The target is the RNA polymerase sigma factor 70 region 4 type 2 domain-containing protein from Bacteroidota.

Target sequence: MHENLNDTELLQLLKQGSEEAFSQIYTRYWETMYRATFKRLQDPIKSKDIVQDIFMQLWMRRGELQIQNLAAYLNMATRNQVLKIFDKEERFTAIDELLLHLESPSMVSDAGIIRQELLQTYHALIARLTPSQQAIFKLRFEEDLSTVEIAQRMDISRKTVQNQLSTSLALLRSMLVSLIIFSTSTDIPN

Starting binder sequence, the first parent sequence: MKIEELLEFFILLYHAFRRYLKGMNKEEIKEFVEKVLDDEEFKEFQKEWERIEEEERKAGEEDLKEVNNKKLKFYIALESFIKEKFKEFKEER

Predicted starting complex, target first:
Amino acid sequence: MHENLNDTELLQLLKQGSEEAFSQIYTRYWETMYRATFKRLQDPIKSKDIVQDIFMQLWMRRGELQIQNLAAYLNMATRNQVLKIFDKEERFTAIDELLLHLESPSMVSDAGIIRQELLQTYHALIARLTPSQQAIFKLRFEEDLSTVEIAQRMDISRKTVQNQLSTSLALLRSMLVSLIIFSTSTDIPN
Amino acid sequence: MKIEELLEFFILLYHAFRRYLKGMNKEEIKEFVEKVLDDEEFKEFQKEWERIEEEERKAGEEDLKEVNNKKLKFYIALESFIKEKFKEFKEER
């Protein structure tokens, strides 16, 4: 009769040197860890090596590790190995947090706070535009029409559309500069 | 390009810039940021972001992994470009 051991039971047996408990842990978690690693690295060889290294460390250090939650431990180990690869490549900054945000834009984060500030600034910018500029800007950025399509829709020249957009784009640039200055000022200790 | 996509680009720019702004006053920040935004190579980054967003709009669920990988590579290249411009900015001072 096959036993359906939980993680706590498997960890206890692992500490006693059970190769069967190790194999069950590996079988239970390796695909999830591989997928999480591959999602960030897009390299099947490095991803397999990272997963293998994590499980090898789990086995070798089984007597000294004090694991309360096996899934959380393995997720943390995966993330740390991915971060080491990015750091080794000298391109790593805060990119793992940014990637997480890009993949889950609805999560509350630094990017979410900045998005709220950008939206508020965007709405304030729109309120400063003339009615003609507002109409053209909304067709371009809310309905994604080309300058040709806007010109046809509004029965005006494409050059008039381009001129009106140029003014609005200059204001967007100023909005970006202001956001960077504002956000940097709130991060700087007094 | 839709406003939501432009705002995502602005968020990436903010994160790429923030490491290099420590110790600058507001005038220095404005000067540095505007120097980067005026650079002809930066215009190529704007075009590339638009291409990636077009691919995202056309992507099926299975293709979103490829799009996210392109966004990661884009950010790495953008951060490297801003780092290079930061070094030039500091050398001029």

All structures and binding effects described here come from computation; none has been measured.

### Step 1: E34W/Y75F

E34W/Y75F, when placed in the parent sequence, is predicted to shift binding to the target unfavorably. The parent sequence is kept. E34 sits on the binder's second helix, where it only grazes the target's R173 and V177. Y75, on the fourth helix, lies against the target's I95 and L98. The first swap replaces a small acid with a bulky aromatic, and the second removes a hydroxyl from a ring. The model does not settle on a trustworthy placement for the variant, so there are no new contacts to read. The loss cannot be assigned to either swap, and the contacts do not explain it.

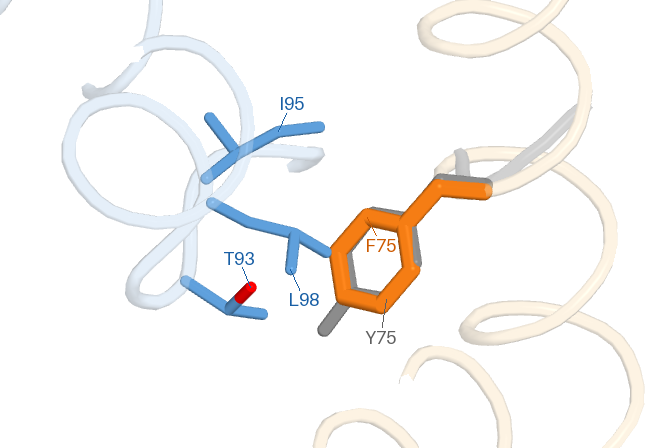
Close-up of Y75F laid onto the earlier design's pose, with the old side chain gray, the new one orange, and the target's T93, I95 and L98 blue. In every panel, a dashed line is a polar contact in that particular model; the description keeps to bonds found in a majority of the models.

### Step 2: D38E/I76E

If D38E/I76E is engineered into this binder, the target is expected to find it a nearly unchanged partner. The parent sequence stays as it was. On helix 2, D38 forms a salt bridge with the target's R173; E38 keeps the negative charge but is modelled only skimming that arginine. On helix 4, I76 packs against the target's I95, whereas E76 has no lasting contact. The binder also shifts in its pose, and its unchanged L72 leaves the target's L99. These losses would suggest a penalty, yet little is predicted. The shifted pose may compensate, but the listed contacts do not show how.

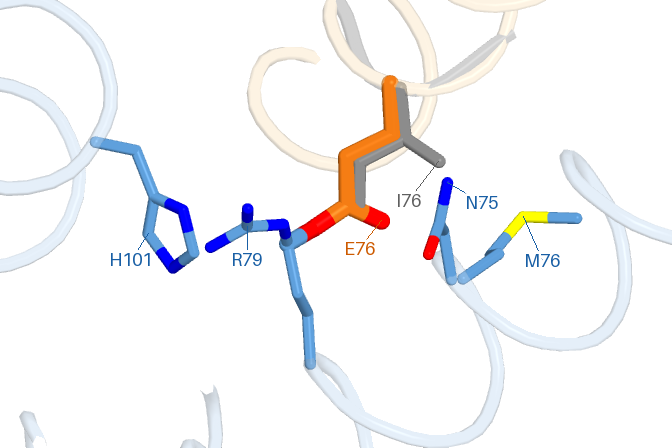
Close-up of I76E, with the old binder laid onto the new pose and the target's N75, M76, R79 and H101 drawn.

### Step 3: K2L/N69L

In the K2L/N69L variant, predicted recognition of the target is far better than in the parent sequence. Both swaps are carried forward. Residue 2 lies in the loop before helix 1, and it rests against the target's D144 as lysine and as leucine alike. Residue 69, on helix 4, changes more: N69 has no steady contact, while L69 packs on the target's Y26 and its backbone hydrogen-bonds to the same residue. The pose moves as well. The binder's L6 now meets the target's F141, F10 reaches L172 and H15 reaches M60, while L72 gives up L99. A likely contribution is the nonpolar leucine side chain against the aromatic Y26, but the two swaps arrive together and neither can be credited alone.

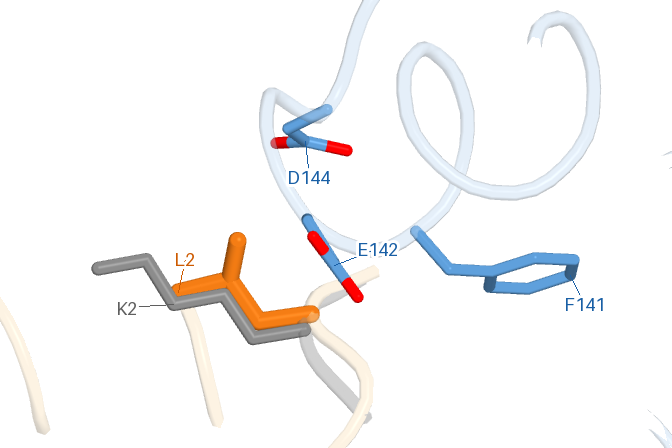
Close-up of K2L, with the old binder laid onto the new pose and the target's F141, E142 and D144 drawn.

### Step 4: H15Y/D38E

H15Y/D38E, when placed in the parent sequence, is predicted to shift binding to the target strongly in the unfavorable direction. Neither swap is kept. H15, on helix 1, packs on the target's M60. Y15 holds that contact, adds A111, and hydrogen-bonds to the backbone of A111. On helix 2, D38 loses its salt bridge with the target's R173 when it becomes glutamate, which merely brushes the arginine. Elsewhere, the binder's N68 no longer packs on the target's Y26 and Q52. The lost salt bridge may contribute, although the same D38E swap came without a clear penalty in step 2, in a different pose and with a different partner. New contacts at position 15 evidently do not guarantee a better prediction.

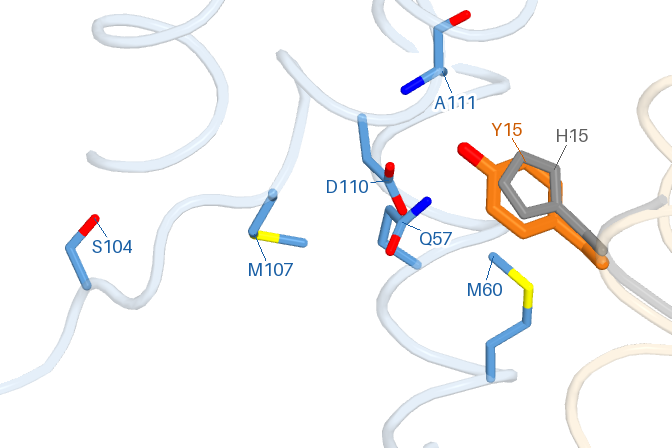
Close-up of H15Y, with the target's Q57, M60, S104, M107, D110 and A111 drawn.

### Step 5: I3V/E79R

If I3V/E79R is engineered into this binder, the target is expected to find it a far looser partner. The parent sequence is retained. I3, at the start of helix 1, packs on the target's Y122 and F141, and its backbone pairs with that of F141. V3 keeps the backbone pairing and Y122 but no longer packs on F141. At the far end of helix 4, E79 hydrogen-bonds to the target's W59 and forms a salt bridge with R62; R79 turns instead to the target's E103. The pose shifts, and the binder's H15 and R19 both lose their contacts with M60. Reversing the charge beside R62 is a plausible cost, though the smaller side chain at position 3 may matter too.

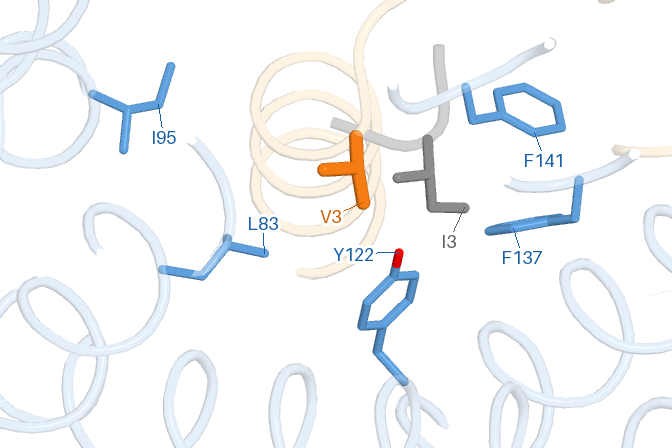
Close-up of I3V, with the target's L83, I95, Y122, F137 and F141 drawn.

### Step 6: H15R/R18K

In the H15R/R18K variant, predicted recognition of the target is poorer than in the parent sequence. Both swaps are dropped. On helix 1, H15 packs on the target's M60, while R15 reaches over to M56 and makes a salt bridge with D53. R18 lies at the edge of contact with the target's D110, and K18 has no steady contact at all. The binder's L2 gains the target's E142 and E143, but its E61 loses a hydrogen bond and packing with Y34. The new salt bridge does not rescue the prediction, perhaps because the charged side chain gives up the nonpolar M60.

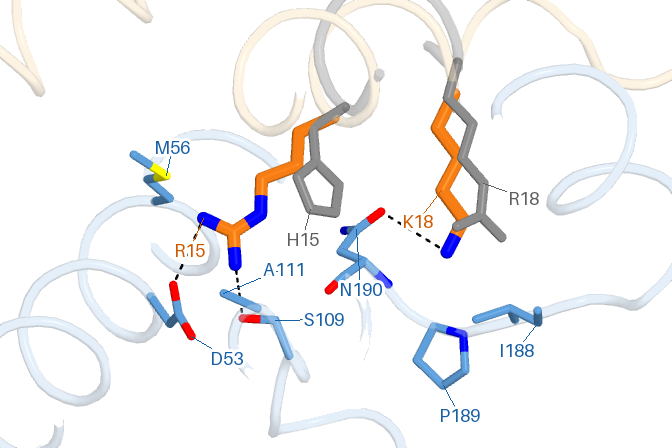
Close-up of H15R/R18K, with the target's D53, M56, S109, A111, I188, P189 and N190 drawn.

### Step 7: L37D/L64V

L37D/L64V, when placed in the parent sequence, is predicted to shift binding to the target strongly for the worse. The parent sequence remains in place. L37, near the end of helix 2, packs on the target's R173. D37 stays against that arginine and adds a salt bridge, but the neighboring D38 loses its own, so the new charge pair replaces an old one. On helix 4, L64 lies among the target's W30, Y34, P44 and K48; the smaller V64 retains only W30 and K48. The reduced nonpolar contact at position 64 offers a reasonable partial explanation, but the two swaps are not separated.

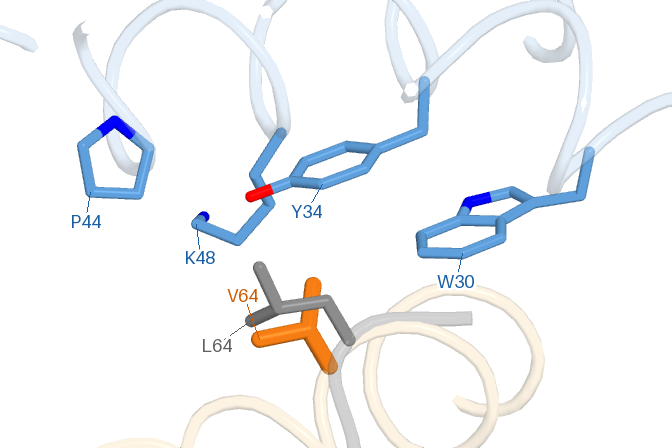
Close-up of L64V, with the target's W30, Y34, P44 and K48 drawn.

### Step 8: F10Y/L64F

If F10Y/L64F is engineered into this binder, the target is expected to find it a far tighter partner. Both swaps join the parent sequence. On helix 1, F10 packs on the target's L118, L172 and L176; Y10 keeps the last two but loses L118 in this model. On helix 4, F64 preserves all of leucine's contacts with W30, Y34, P44 and K48 and adds I45. The binder's K71 also moves away from the target's K48 and Q52, which removes a like-charge approach. The larger aromatic ring probably suits the nonpolar and aromatic surroundings of position 64, though F10Y could share in the gain.

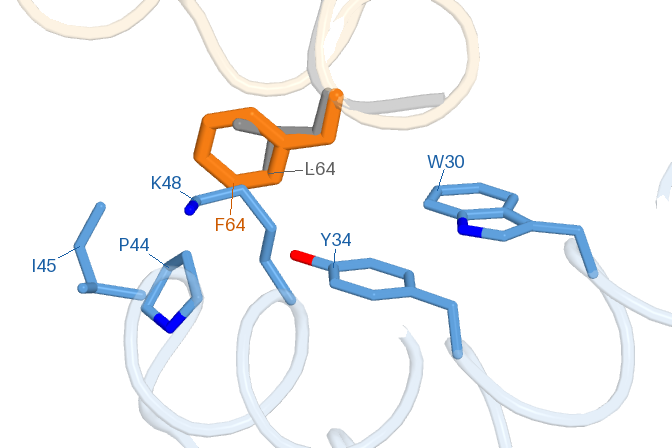
Close-up of L64F, with the target's W30, Y34, P44, I45 and K48 drawn.

### Step 9: I3Y/L72I

In the I3Y/L72I variant, predicted recognition of the target is poorer than in the parent sequence. Neither swap advances. I3 packs on the target's Y122, F137 and F141. Y3 still meets Y122 and F141 and keeps the backbone pairing with F141, but it exchanges F137 for the acidic E142. On helix 4, L72 nestles against F22, Y26, Q52, F55 and M56 of the target; I72 loses only Q52. The binder's Y14 also leaves I180, and its I76 leaves F22. Placing a polar hydroxyl in a largely nonpolar site may be unhelpful at position 3, but the small change at position 72 cannot be excluded as a cause.

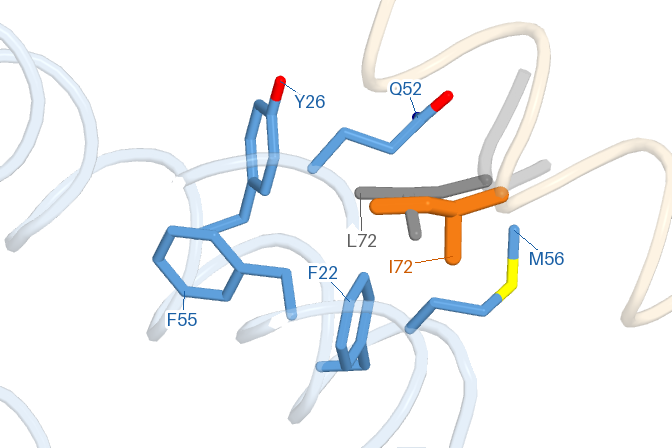
Close-up of L72I, with the target's F22, Y26, Q52, F55 and M56 drawn.

### Step 10: I3R/E8Q

I3R/E8Q, when placed in the parent sequence, is predicted to shift binding to the target heavily in the unfavorable direction. The parent sequence stands. R3 forms a salt bridge with the target's D144 and hydrogen-bonds to the backbone of F141, yet it comes close to the like-charged R140 and no longer packs on Y122 or F137. E8, also on helix 1, only touches the target's R115 in passing; Q8 does the same with Q52. The binder's I11 loses L118. Position 3 gains polar contacts here and the prediction still falls, which suggests that they do not repay the lost nonpolar packing.

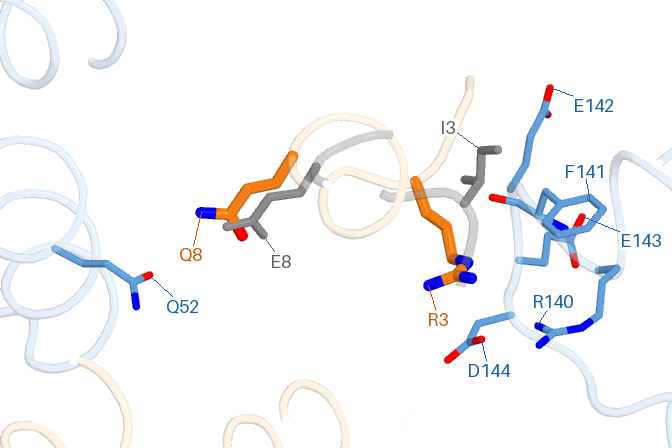
Close-up of I3R/E8Q, with the old binder laid onto the new pose and the target's Q52, R140, F141, E142, E143 and D144 drawn.

### Step 11: R19P/L37F

If R19P/L37F is engineered into this binder, the target is expected to find it much the same partner. The parent sequence is unchanged. R19, at the end of helix 1, hydrogen-bonds to the backbone of the target's M60 but sits near the like-charged R62. P19 has no steady contact, so a favorable and an unfavorable interaction disappear together. On helix 2, F37 keeps L37's packing on the target's R173 and adds V177, while the binder's Y14 loses I180. These gains and losses may roughly cancel, though the contacts cannot prove it.

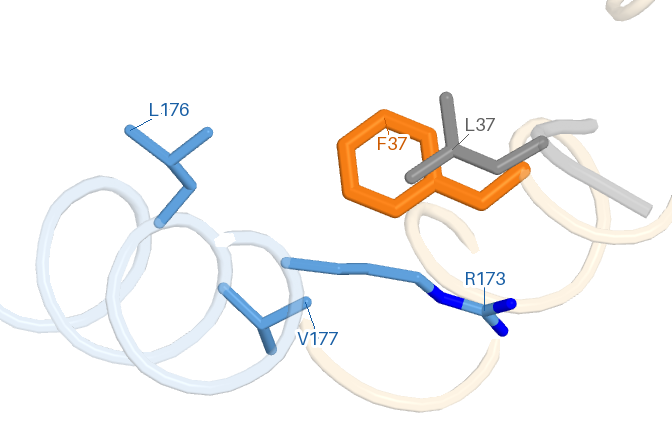
Close-up of L37F, with the target's R173, L176 and V177 drawn.

### Step 12: I11V/L72A

In the I11V/L72A variant, predicted recognition of the target is far poorer than in the parent sequence. Both swaps are set aside. On helix 1, I11 packs on the target's R115 and L118; V11 keeps R115 but exchanges L118 for A111. On helix 4, the trimmed A72 retains F22 and loses Y26, Q52, F55 and M56. Both swaps shrink a nonpolar side chain. The broad loss of packing at position 72 is a likely contributor, without ruling out a share from position 11.

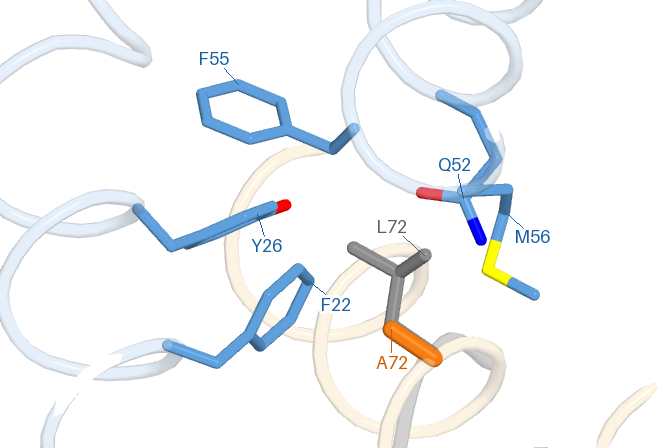
Close-up of L72A, with the target's F22, Y26, Q52, F55 and M56 drawn.

### Step 13: K71Y/E79D

K71Y/E79D, when placed in the parent sequence, is predicted to shift binding to the target far in the unfavorable direction. The parent sequence is kept. Both residues lie on helix 4. K71 only glances against the target's Q52 and M56, while Y71 packs more firmly on Q52. D79 retains the acid of E79 on a shorter side chain, and the hydrogen bond to W59 and salt bridge with R62 both fade to slight touches. That loss of reach is a plausible cause, but the effect of K71Y is not isolated.

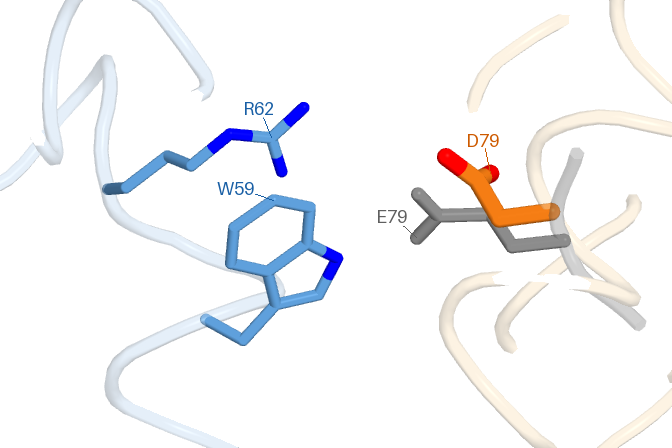
Close-up of E79D, with the target's W59 and R62 drawn.

### Step 14: I3F/E79P

If I3F/E79P is engineered into this binder, the target is expected to find it a looser partner. The parent sequence holds. F3 keeps the target's Y122 and F141, along with the backbone pairing to F141, and takes up L119 in place of F137. P79 loses the interactions with W59 and R62 and packs on the target's L102 instead. Farther away, the binder's H15 and R19 lose M60, and F17 loses I180. Proline cannot supply the negative charge that faces R62, which may explain part of the decline; F3 may add to it.

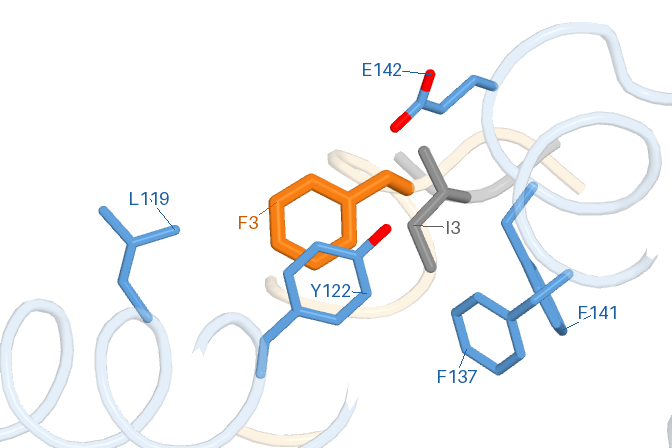
Close-up of I3F, with the target's L119, Y122, F137, F141 and E142 drawn.

### Step 15: E54K/E61P/S80K

In the E54K/E61P/S80K variant, predicted recognition of the target is improved over the parent sequence. All three swaps are carried forward. E54, on helix 3, has no steady contact, while K54 lightly touches the target's D144. At the start of helix 4, E61 hydrogen-bonds to and packs on the target's Y34; P61 only skims Y34 and P44. At the other end of that helix, S80 makes no steady contact, but K80 forms a salt bridge with the target's E19. The binder's L37 also gains L176, although its E50 comes near the like-charged D144. The new charge pair with E19 is a reasonable source of benefit, apparently enough to offset the weaker contact at position 61, but the swaps are not tested separately.

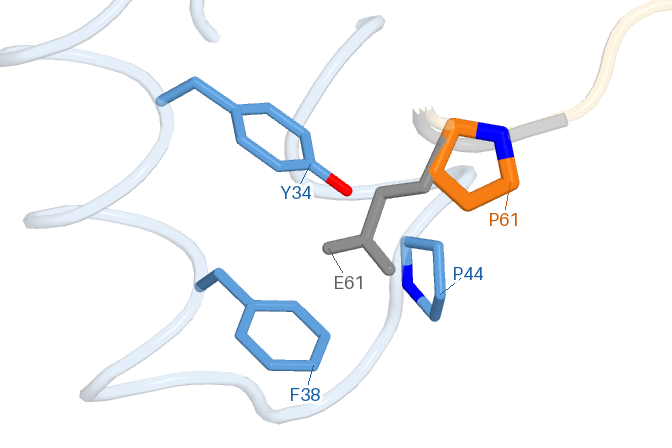
Close-up of E61P, with the target's Y34, F38 and P44 drawn.

### The resulting binder

The last variant is the overall best, predicted to bind far better than the starting sequence. It combines K2L, F10Y, E54K, E61P, L64F, N69L and S80K.

Final binder sequence: MLIEELLEFYILLYHAFRRYLKGMNKEEIKEFVEKVLDDEEFKEFQKEWERIEKEERKAGPEDFKEVNLKKLKFYIALEKFIKEKFKEFKEER

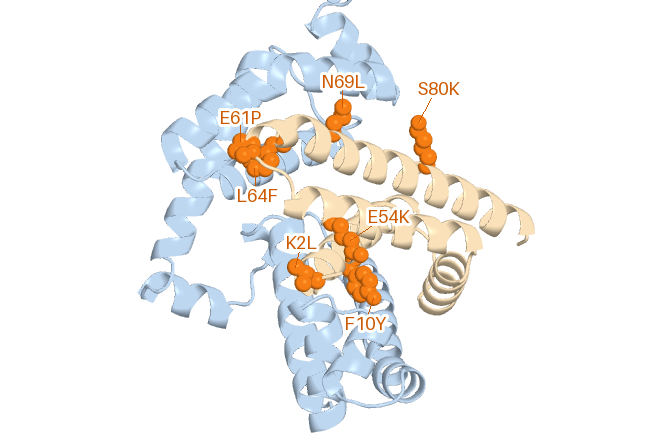
The whole final complex, with the target pale blue, the binder pale orange, and the side chains that differ from the start shown as orange spheres.

### What this target wants from a binder

The predictions favor a nonpolar face on helix 4. Position 64 should carry a large nonpolar side chain, with phenylalanine the best seen, to fill the site around the target's W30, Y34, P44, I45 and K48. Leucine suits position 69, against Y26, and position 72, among F22, Y26, F55 and M56. Trimming 64 or 72 accompanies weaker predictions, though always alongside another swap.

On helix 1, isoleucine is the safest choice at position 3, near Y122 and F141. Valine, tyrosine, arginine and phenylalanine all appear in poorer variants, each with a partner swap. Histidine at position 15 likewise outlasts tyrosine and arginine, even though both make new contacts. Tyrosine at position 10 is acceptable beside the target's leucines, but its own effect is unknown.

Charge matters most where it meets its opposite. Glutamate at position 79 suits W59 and R62, and arginine, aspartate and proline there all accompany losses. Lysine at position 80 can pair with E19. Aspartate at position 38 pairs with R173, but glutamate there gives mixed results. Position 37 appears to tolerate leucine or phenylalanine, while aspartate comes with a loss.

What to avoid, on these predictions, is cutting back nonpolar side chains that are already well packed, or giving up an established charge pair for a new one. An added hydrogen bond or salt bridge is not enough on its own to expect tighter binding.